The target was a chemotaxis protein from Bacillota, possibly a single domain of it, with this sequence: MKVEFLNPFVYAGLKVLASEAGLKSVVSDKPQMRKAIATLHAVNVVIGVMGSVQGLVVYGMELHMAKGIIRAMTGQDFPITDPMAESALGELANLITGYASGTLEQAGWPSRISPPRIVRGTGVRFANSAINMLTVPIITELGQITIYLALREVHPAARATGSEGPTGGMTG

The starting design was a 77-residue minibinder: EEEELDEEFKELEKKMNKRARKKGARRVRLFTFGGQRFLVMFLPEGWEVQMEVDTEDTEEIFELFEDILEIAFDFLQ

The predicted pose of the binder on its target:
């Protein structure tokens, strides 16, 4: 995965967590390269990326971090299974990913994002042998959220999938 | 091999495969390795998603499967 796909997400994570969750101490830790993304967190928010850059982003966090985010964004405590809790976590992920997608577009990589989806209580592993994947912990006074990135460049020929010619016709 | 697995889970796997093929996935497997149950989706372009399954509730498993299937095909377009 190219470093230029990493930085927009790290920067967006730092900015959005500071502004939307009101966090004052928000720093990234050292990125690590992995062959697959494995999430073992209590809460994982997954967003698809498509267009000039394709793949996924996962925001992984433990319950205490998730609850802190929910309280910061909504002003209330909710059980992690409450629709308001899921909405708050999804909105945070949307804001980070949307900001990063906008940065990618400005850098010449137009892309779109999917709706966020929350996966709880089960490990998730995304793999593609052609893609080196990156993880970046974001450390805050509320706890940690880890950004998992599995993104690749899509070549123009692959994006513009031509329809197969219908022919096989030959005059016999 | 004898893993002939709980019939309820075999039926779930079959249902998931029907749904996944309609979307364009190649195969879905529900299996046990090292005492842990996994759901694996084999997707186009070399993508593979593996998930640990800690519930016996087939409805929850199917919901998880559908969430990930939707995500996968959002980015495989």
């Amino acid at each position: 995965m190219k470093v230029e796909f990493l930085n927009p997400f790290v920067y967006a994570g730092l900015k959005v967590l500071a502004s939307e969750a009101g966090l004052k101490s928000v720093v990234s830790d050292k990125p690590q390269m992995r062959k697959a993304i494995a999430t073992l967190h209590a809460v994982n928010v997954v967003i698809g990326v498509m267009g000039s850059v394709q793949g996924l982003v996962v925001y992984g966090m433990e319950l205490h971090m998730a609850k802190g985010i929910i309280r910061a964004m909504t002003g209330q405590d909710f059980p992690i299974t409450d629709p308001m809790a899921e909405s708050a976590l999804g909105e945070l992920a949307n804001l980070i990913t949307g900001y990063a997608s906008g940065t990618l577009e400005q850098a010449g990589w137009p892309s779109r994002i999917s709706p966020p989806r929350i996966v709880r209580g089960t490990g998730v592993r995304f793999a593609n042998s052609a893609i080196n994947m990156l993880t970046v912990p974001i450390i805050t006074e509320l706890g940690q959220i880890t950004i998992y990135l599995a993104l690749r460049e899509v070549h123009p020929a692959a994006r513009a999938t031509g329809s197969e010619g219908p022919t096989g016709g030959m005059t016999g | 091999e004898e893993e002939e697995l709980d019939e309820e889970f075999k039926e779930l796997e079959k249902k998931m495969n029907k749904r996944a093929r309609k979307k364009g996935a190649r195969r879905v497997r529900l299996f046990t390795f090292g005492g842990q149950r996994f759901l694996v989706m084999f997707l186009p372009e070399g993508w593979e998603v593996q998930m640990e399954v800690d519930t016996e509730d087939t409805e929850e498993i199917f919901e998880l499967f559908e969430d990930i299937l939707e995500i996968a095909f959002d980015f495989l377009q």

The site lay along the target strand running from Gly123 to Ala127 and spread over the surface beside it, where nonpolar side chains such as Val46, Leu56 and Phe126 sat near the charged Arg117 and Arg152. The binder's third strand paired with that target strand through the backbones of Glu48, Gln50 and Glu52, while its Trp47, Val49 and Met51 rested on target side chains. The binder's second helix covered the adjoining surface, from Asp67 to Phe75. Every structure and outcome here was computed, and no binding was ever measured. Each mutant was made from the best design so far, the incumbent, and compared with it.

The D67Y edit was predicted to strengthen binding greatly. In the binder's second helix, Asp67 had rested against the target's Arg117 without forming a salt bridge. Tyrosine instead packed on target Ile118 and hydrogen-bonded to its backbone. Nearby, binder Ile68 gained contact with target Val124 and binder Ile71 with target Phe126, although binder Glu52 lost its pairing with target Gly123. A ring tipped with a hydroxyl can cover a nonpolar surface and satisfy a backbone group at once, which probably suited this spot better than a short acid. The mutant became the incumbent.

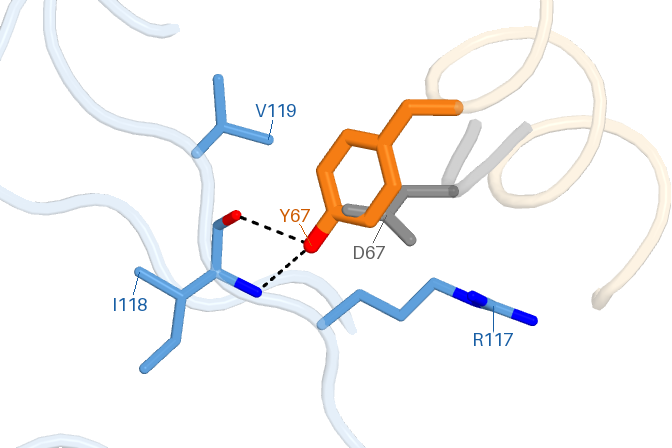
D67Y beside target Arg117, Ile118 and Val119, with the old side chain in gray, the new one in orange and the target's residues in blue. Each close-up shows one of several predicted models, with close polar atoms joined by dashes; a bond that most other predictions lack is treated as absent in the text.

With M51I, predicted affinity fell sharply. Isoleucine touched target Val124 from the binder's third strand, just as methionine had, but the binder shifted as a whole. Its Tyr67 lost the hydrogen bond to target Ile118, and its Ile68 and Ile71 left target Val124 and Val46. New contacts with target Thr122 and Arg117 evidently did not compensate. The loss seemed to follow the altered pose, since the contact at position 51 itself explained little. Methionine was retained.

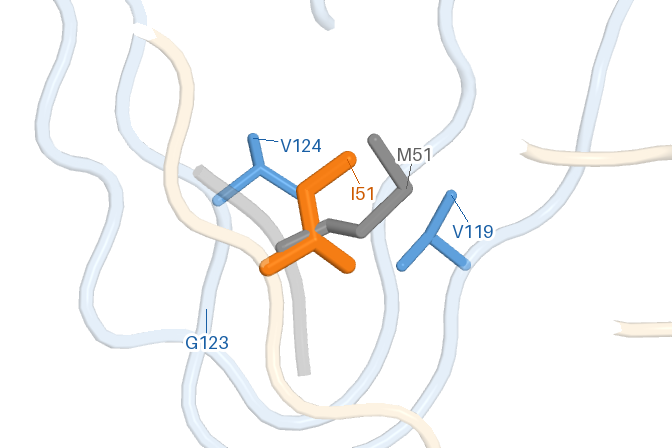
M51I near target Val119, Gly123 and Val124, with the old binder laid onto the new pose.

E48I made a far poorer predicted binder and was dropped. Binder Glu48 had paired with target Ala127 backbone to backbone, and the mutant could not be placed on the target with confidence. Isoleucine offers the same backbone groups and usually suits strands, so the old contact did not explain the result. A residue that binds through its backbone cannot be assumed to accept any side chain.

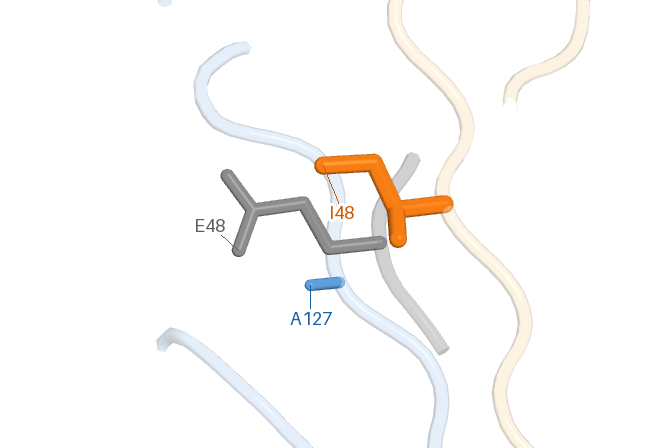
E48I next to target Ala127.

D74E was expected to hurt badly. Asp74, on the binder's second helix, had packed against target Ser114 and Arg117 and formed a salt bridge with the arginine. Glutamate carried the same charge on a longer arm, yet in a displaced pose it lay against target Met50, with its backbone bonded to target Gln54. The salt bridge from binder Glu45 to target Arg152 disappeared too, along with the Tyr67 hydrogen bond. Aspartate's shorter reach may have been what matched Arg117, and it stayed.

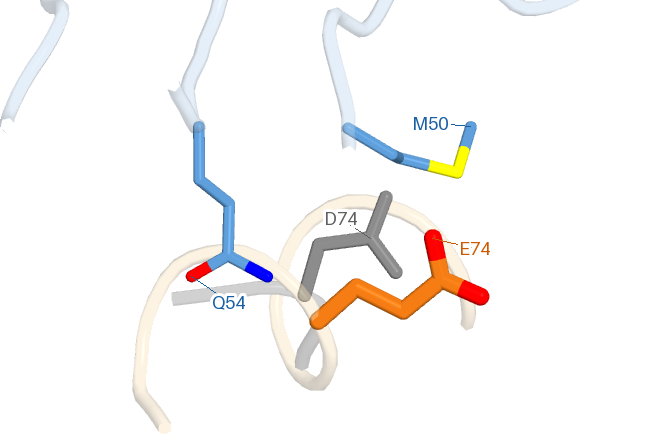
D74E with target Met50 and Gln54, the old binder laid onto the new pose.

Predicted affinity dropped steeply with G46H. Gly46, in the binder loop leading into the third strand, had only grazed target Ala127, Asn128 and Ser129. With histidine there, no reliable complex emerged. Glycine fits tight spaces and allows backbone angles that other residues find costly, so the ring may have crowded the target or distorted the loop. The incumbent stood.

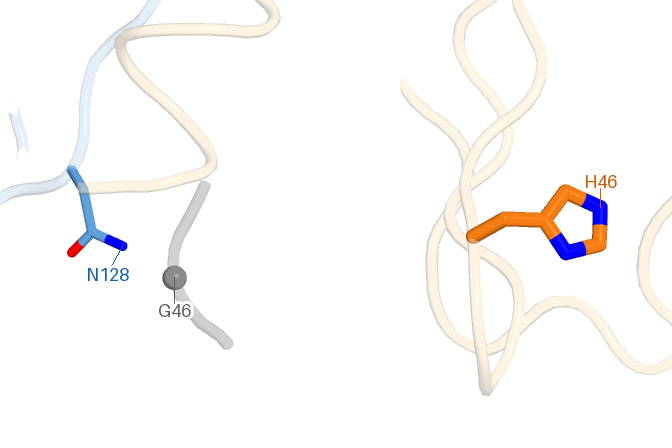
G46H near target Asn128, with the mutant laid onto the earlier design's pose.

E45N was predicted to weaken binding. From the same binder loop, Glu45 had hydrogen-bonded to target Gln54 and formed a salt bridge with target Arg152, while its backbone bonded to target Asn128. Asparagine, shorter and neutral, preserved only the backbone bond. Binder Trp47 picked up a contact with target Phe126, but that apparently could not replace what the glutamate side chain had supplied. The edit was set aside.

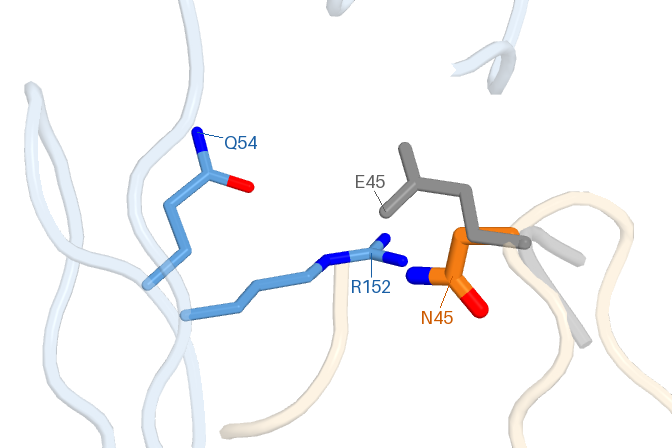
E45N with target Gln54 and Arg152.

E45T gave a poorer predicted binder as well. Threonine held the backbone bond to target Asn128 but engaged neither Gln54 nor Arg152. Packing was also reshuffled: among other changes, binder Trp47 traded target Leu56 for Phe126, and binder Ile68 left target Val124. The loss shared with asparagine suggested that being polar was not enough at this position, and Glu45 remained.

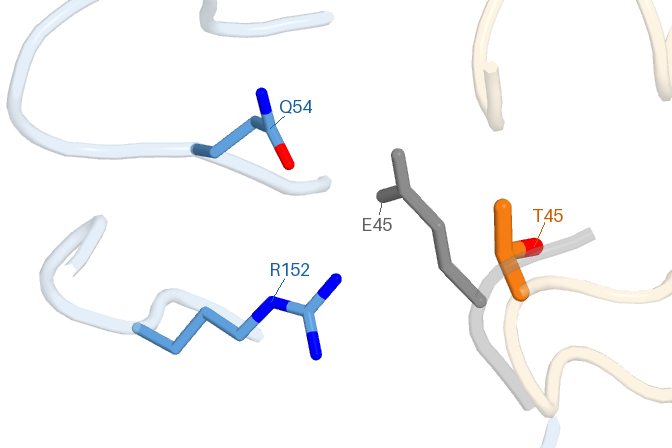
E45T with target Gln54 and Arg152.

The W47M edit was expected to hurt a great deal. At the start of the binder's third strand, Trp47 had spread across target Leu56, Ala127, Asn128, Ile131 and Met133. Methionine reached only target Phe126 and Asn128, and the binder moved, giving up the Glu45 salt bridge and the Tyr67 hydrogen bond. A slim, flexible chain probably could not fill the space occupied by the broad indole ring, even though both are hydrophobic. Tryptophan was kept.

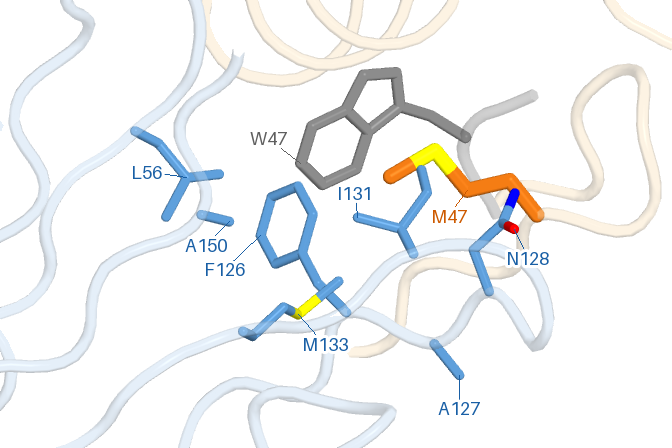
W47M among target Leu56, Phe126, Ala127, Asn128, Ile131, Met133 and Ala150.

V49D was predicted to weaken binding severely and was discarded. Val49, midway along the binder's pairing strand, had rested on target Phe126, whereas the aspartate mutant found no dependable binding position. Burying a carboxylate against a nonpolar ring costs it its surrounding water, and aspartate also forms strands poorly. Either effect could have contributed.

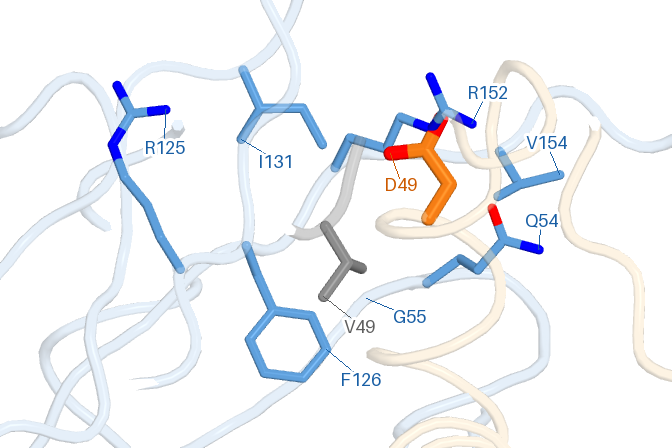
V49D near target Gln54, Arg125, Phe126 and Ile131, with the mutant laid onto the earlier design's pose.

V49W also produced a much poorer predicted binder. Tryptophan preserved valine's contact with target Phe126 and extended to target Leu56. On the binder's helix, however, Ile68 lost target Val124 and Ile71 lost target Phe126. The bulky ring may have gained its own contacts at the expense of the helix. Together with the aspartate result, this pointed to a position suited to something both nonpolar and compact, so valine stayed.

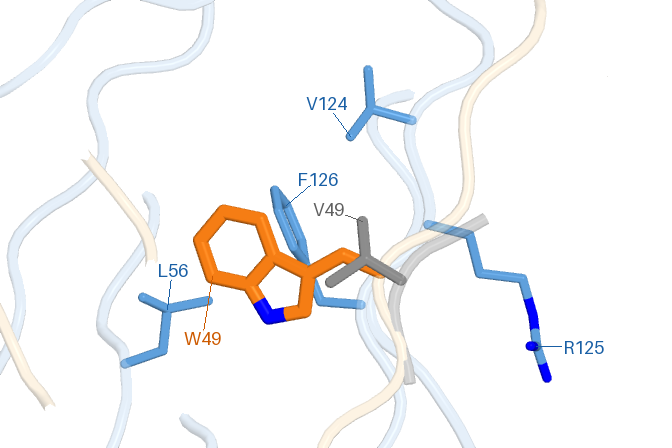
V49W with target Leu56, Val124, Arg125 and Phe126.

With L64K, predicted affinity rose. Leu64, on the binder's second helix, had made no consistent contact with the target, and lysine only brushed target Thr122 and Val124. The clearer change was on the binder's strand, where Glu52 recovered its backbone pairing and packing with target Gly123. Lysine tolerates a partly exposed rim better than leucine and may have let this end of the interface settle, although its own light contacts could not account for the gain. This mutant, carrying L64K+D67Y, became the incumbent.

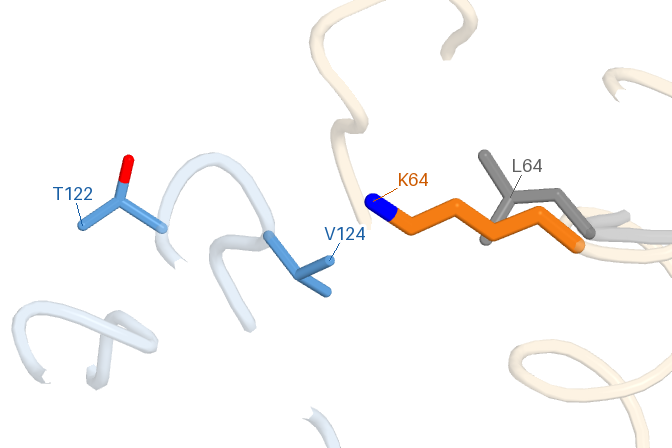
L64K near target Thr122 and Val124.

Q50E left predicted affinity essentially unchanged. Binder Gln50 had paired with the backbone of target Arg125, and glutamate maintained that pairing while adding a salt bridge to the arginine. Binder Tyr67 also gained contact with target Arg117. An exposed ion pair competes with water and often yields little net benefit, which may be why the new bridge made no difference. The edit was not carried forward.

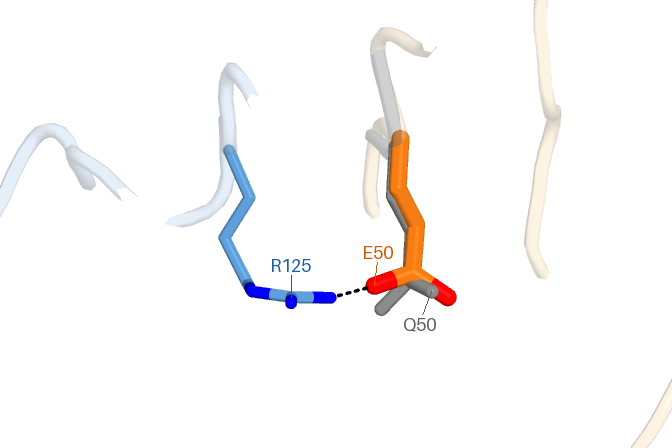
Q50E beside target Arg125.

E3D was expected neither to help nor to hurt. Position 3 lay in a loop at the binder's N terminus, and neither acid made lasting contact with the target. Binder Tyr67 again picked up target Arg117, a reminder that small contact changes can appear far from an edit without altering the outcome. The incumbent was unchanged.

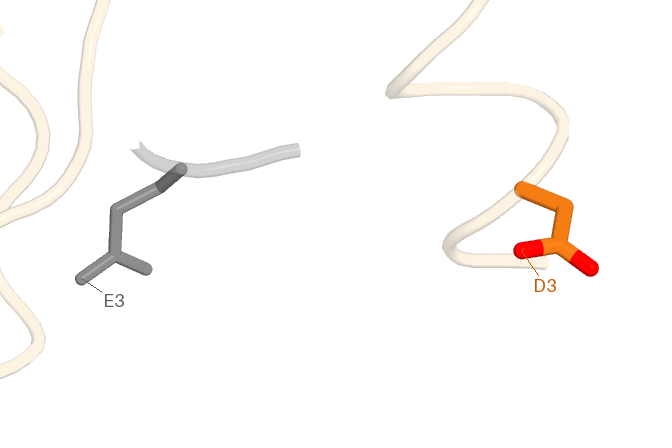
E3D with the old binder laid onto the new pose and no target residue close enough to be drawn.

M51I, now made in the presence of Lys64, gave about as good a predicted binder as the incumbent. Isoleucine took over methionine's contact with target Val124, and this time the pose held. The earlier large loss therefore could not be blamed on a simple misfit of isoleucine. Lys64 may have steadied this region, or the earlier shift may have reflected uncertainty in the prediction. With nothing gained, Met51 stayed.

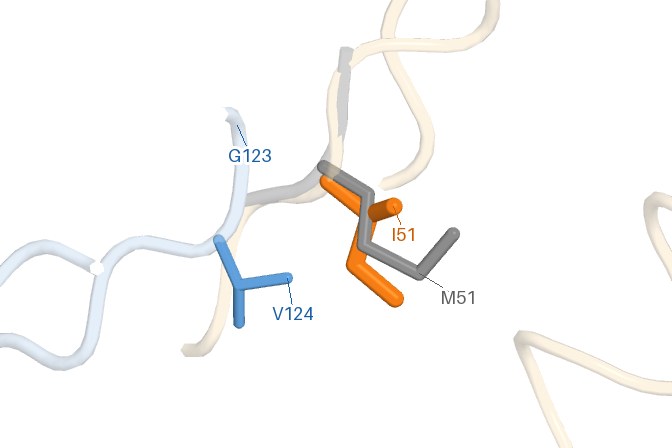
M51I with target Gly123 and Val124.

E70Y was predicted to weaken binding. On the binder's second helix, Glu70 had by now only a glancing contact with target Arg117. Tyrosine packed against that arginine, and binder Tyr67 and Ile71 gained contact with target Val119. However, binder Glu45 lost its hydrogen bond to target Gln54, and binder Glu52 came away from target Gly123. Extra packing along the helix seemed to cost bonds at both ends of the strand, and removing an acid near Arg117 may have added to the penalty. The mutant was rejected.

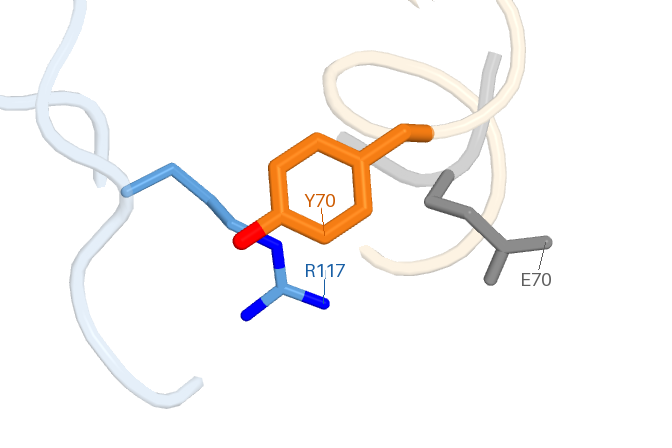
E70Y beside target Arg117.

Predicted affinity fell with E45D. Aspartate retained the charge of binder Glu45, and its backbone bonded to target Asn128 and Arg152, but the salt bridge and the hydrogen bond to target Gln54 were gone. Binder Glu52 also left target Gly123, and binder Tyr67 stopped packing on target Ile118. Asparagine, threonine and aspartate are all shorter than glutamate, which suggested that this position needed reach, with charge alone being insufficient. Glu45 was kept.

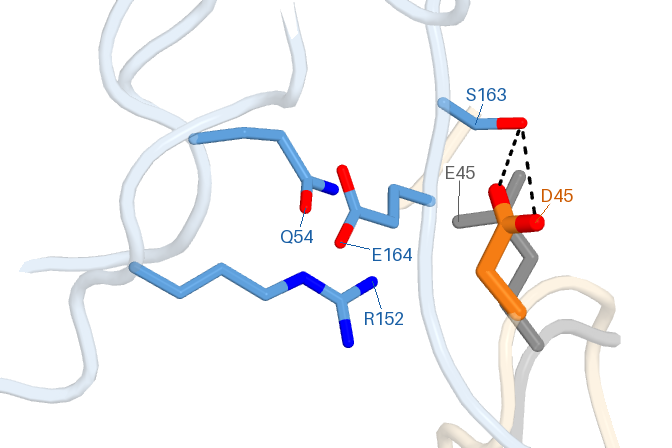
E45D with target Gln54, Arg152, Ser163 and Glu164.

The best design overall was L64K+D67Y, a far better predicted binder than the start, with a confidently modelled interface: EEEELDEEFKELEKKMNKRARKKGARRVRLFTFGGQRFLVMFLPEGWEVQMEVDTEDTEEIFEKFEYILEIAFDFLQ

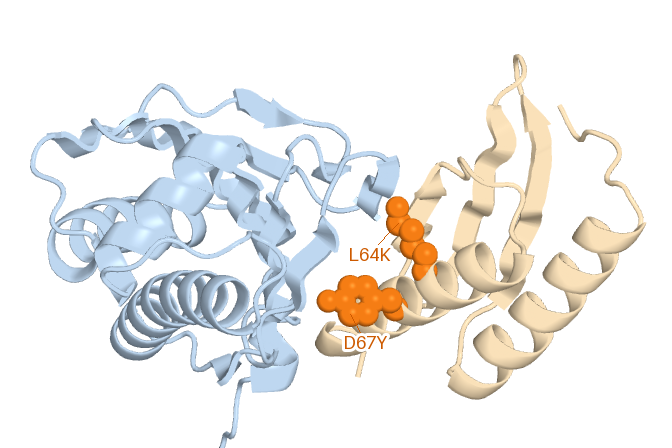
The whole final complex, with the target in pale blue, the binder in pale orange and the side chains that differ from the start as orange spheres.

For this target, the predictions favored a binder strand paired with target Gly123, Arg125 and Ala127 through positions 52, 50 and 48. Its packing face did best with a broad aromatic at 47, a compact nonpolar residue at 49 against target Phe126, and methionine at 51, where isoleucine was tolerated only alongside Lys64. On the binder's helix, they favored tyrosine at 67 to pack on target Ile118 and bond to its backbone, and lysine over leucine at the rim position 64. Binder Ile68, Ile71 and Phe75 completed the modelled nonpolar contact, though none was varied. The preferred acids had specific lengths: a long glutamate at 45 for target Gln54 and Arg152, and a short aspartate at 74 for target Arg117. The predictions argued against swapping either acid for the other, replacing Gly46 with a bulky residue, putting isoleucine at 48 or tyrosine at 70, slimming Trp47, and adding charge or bulk at 49.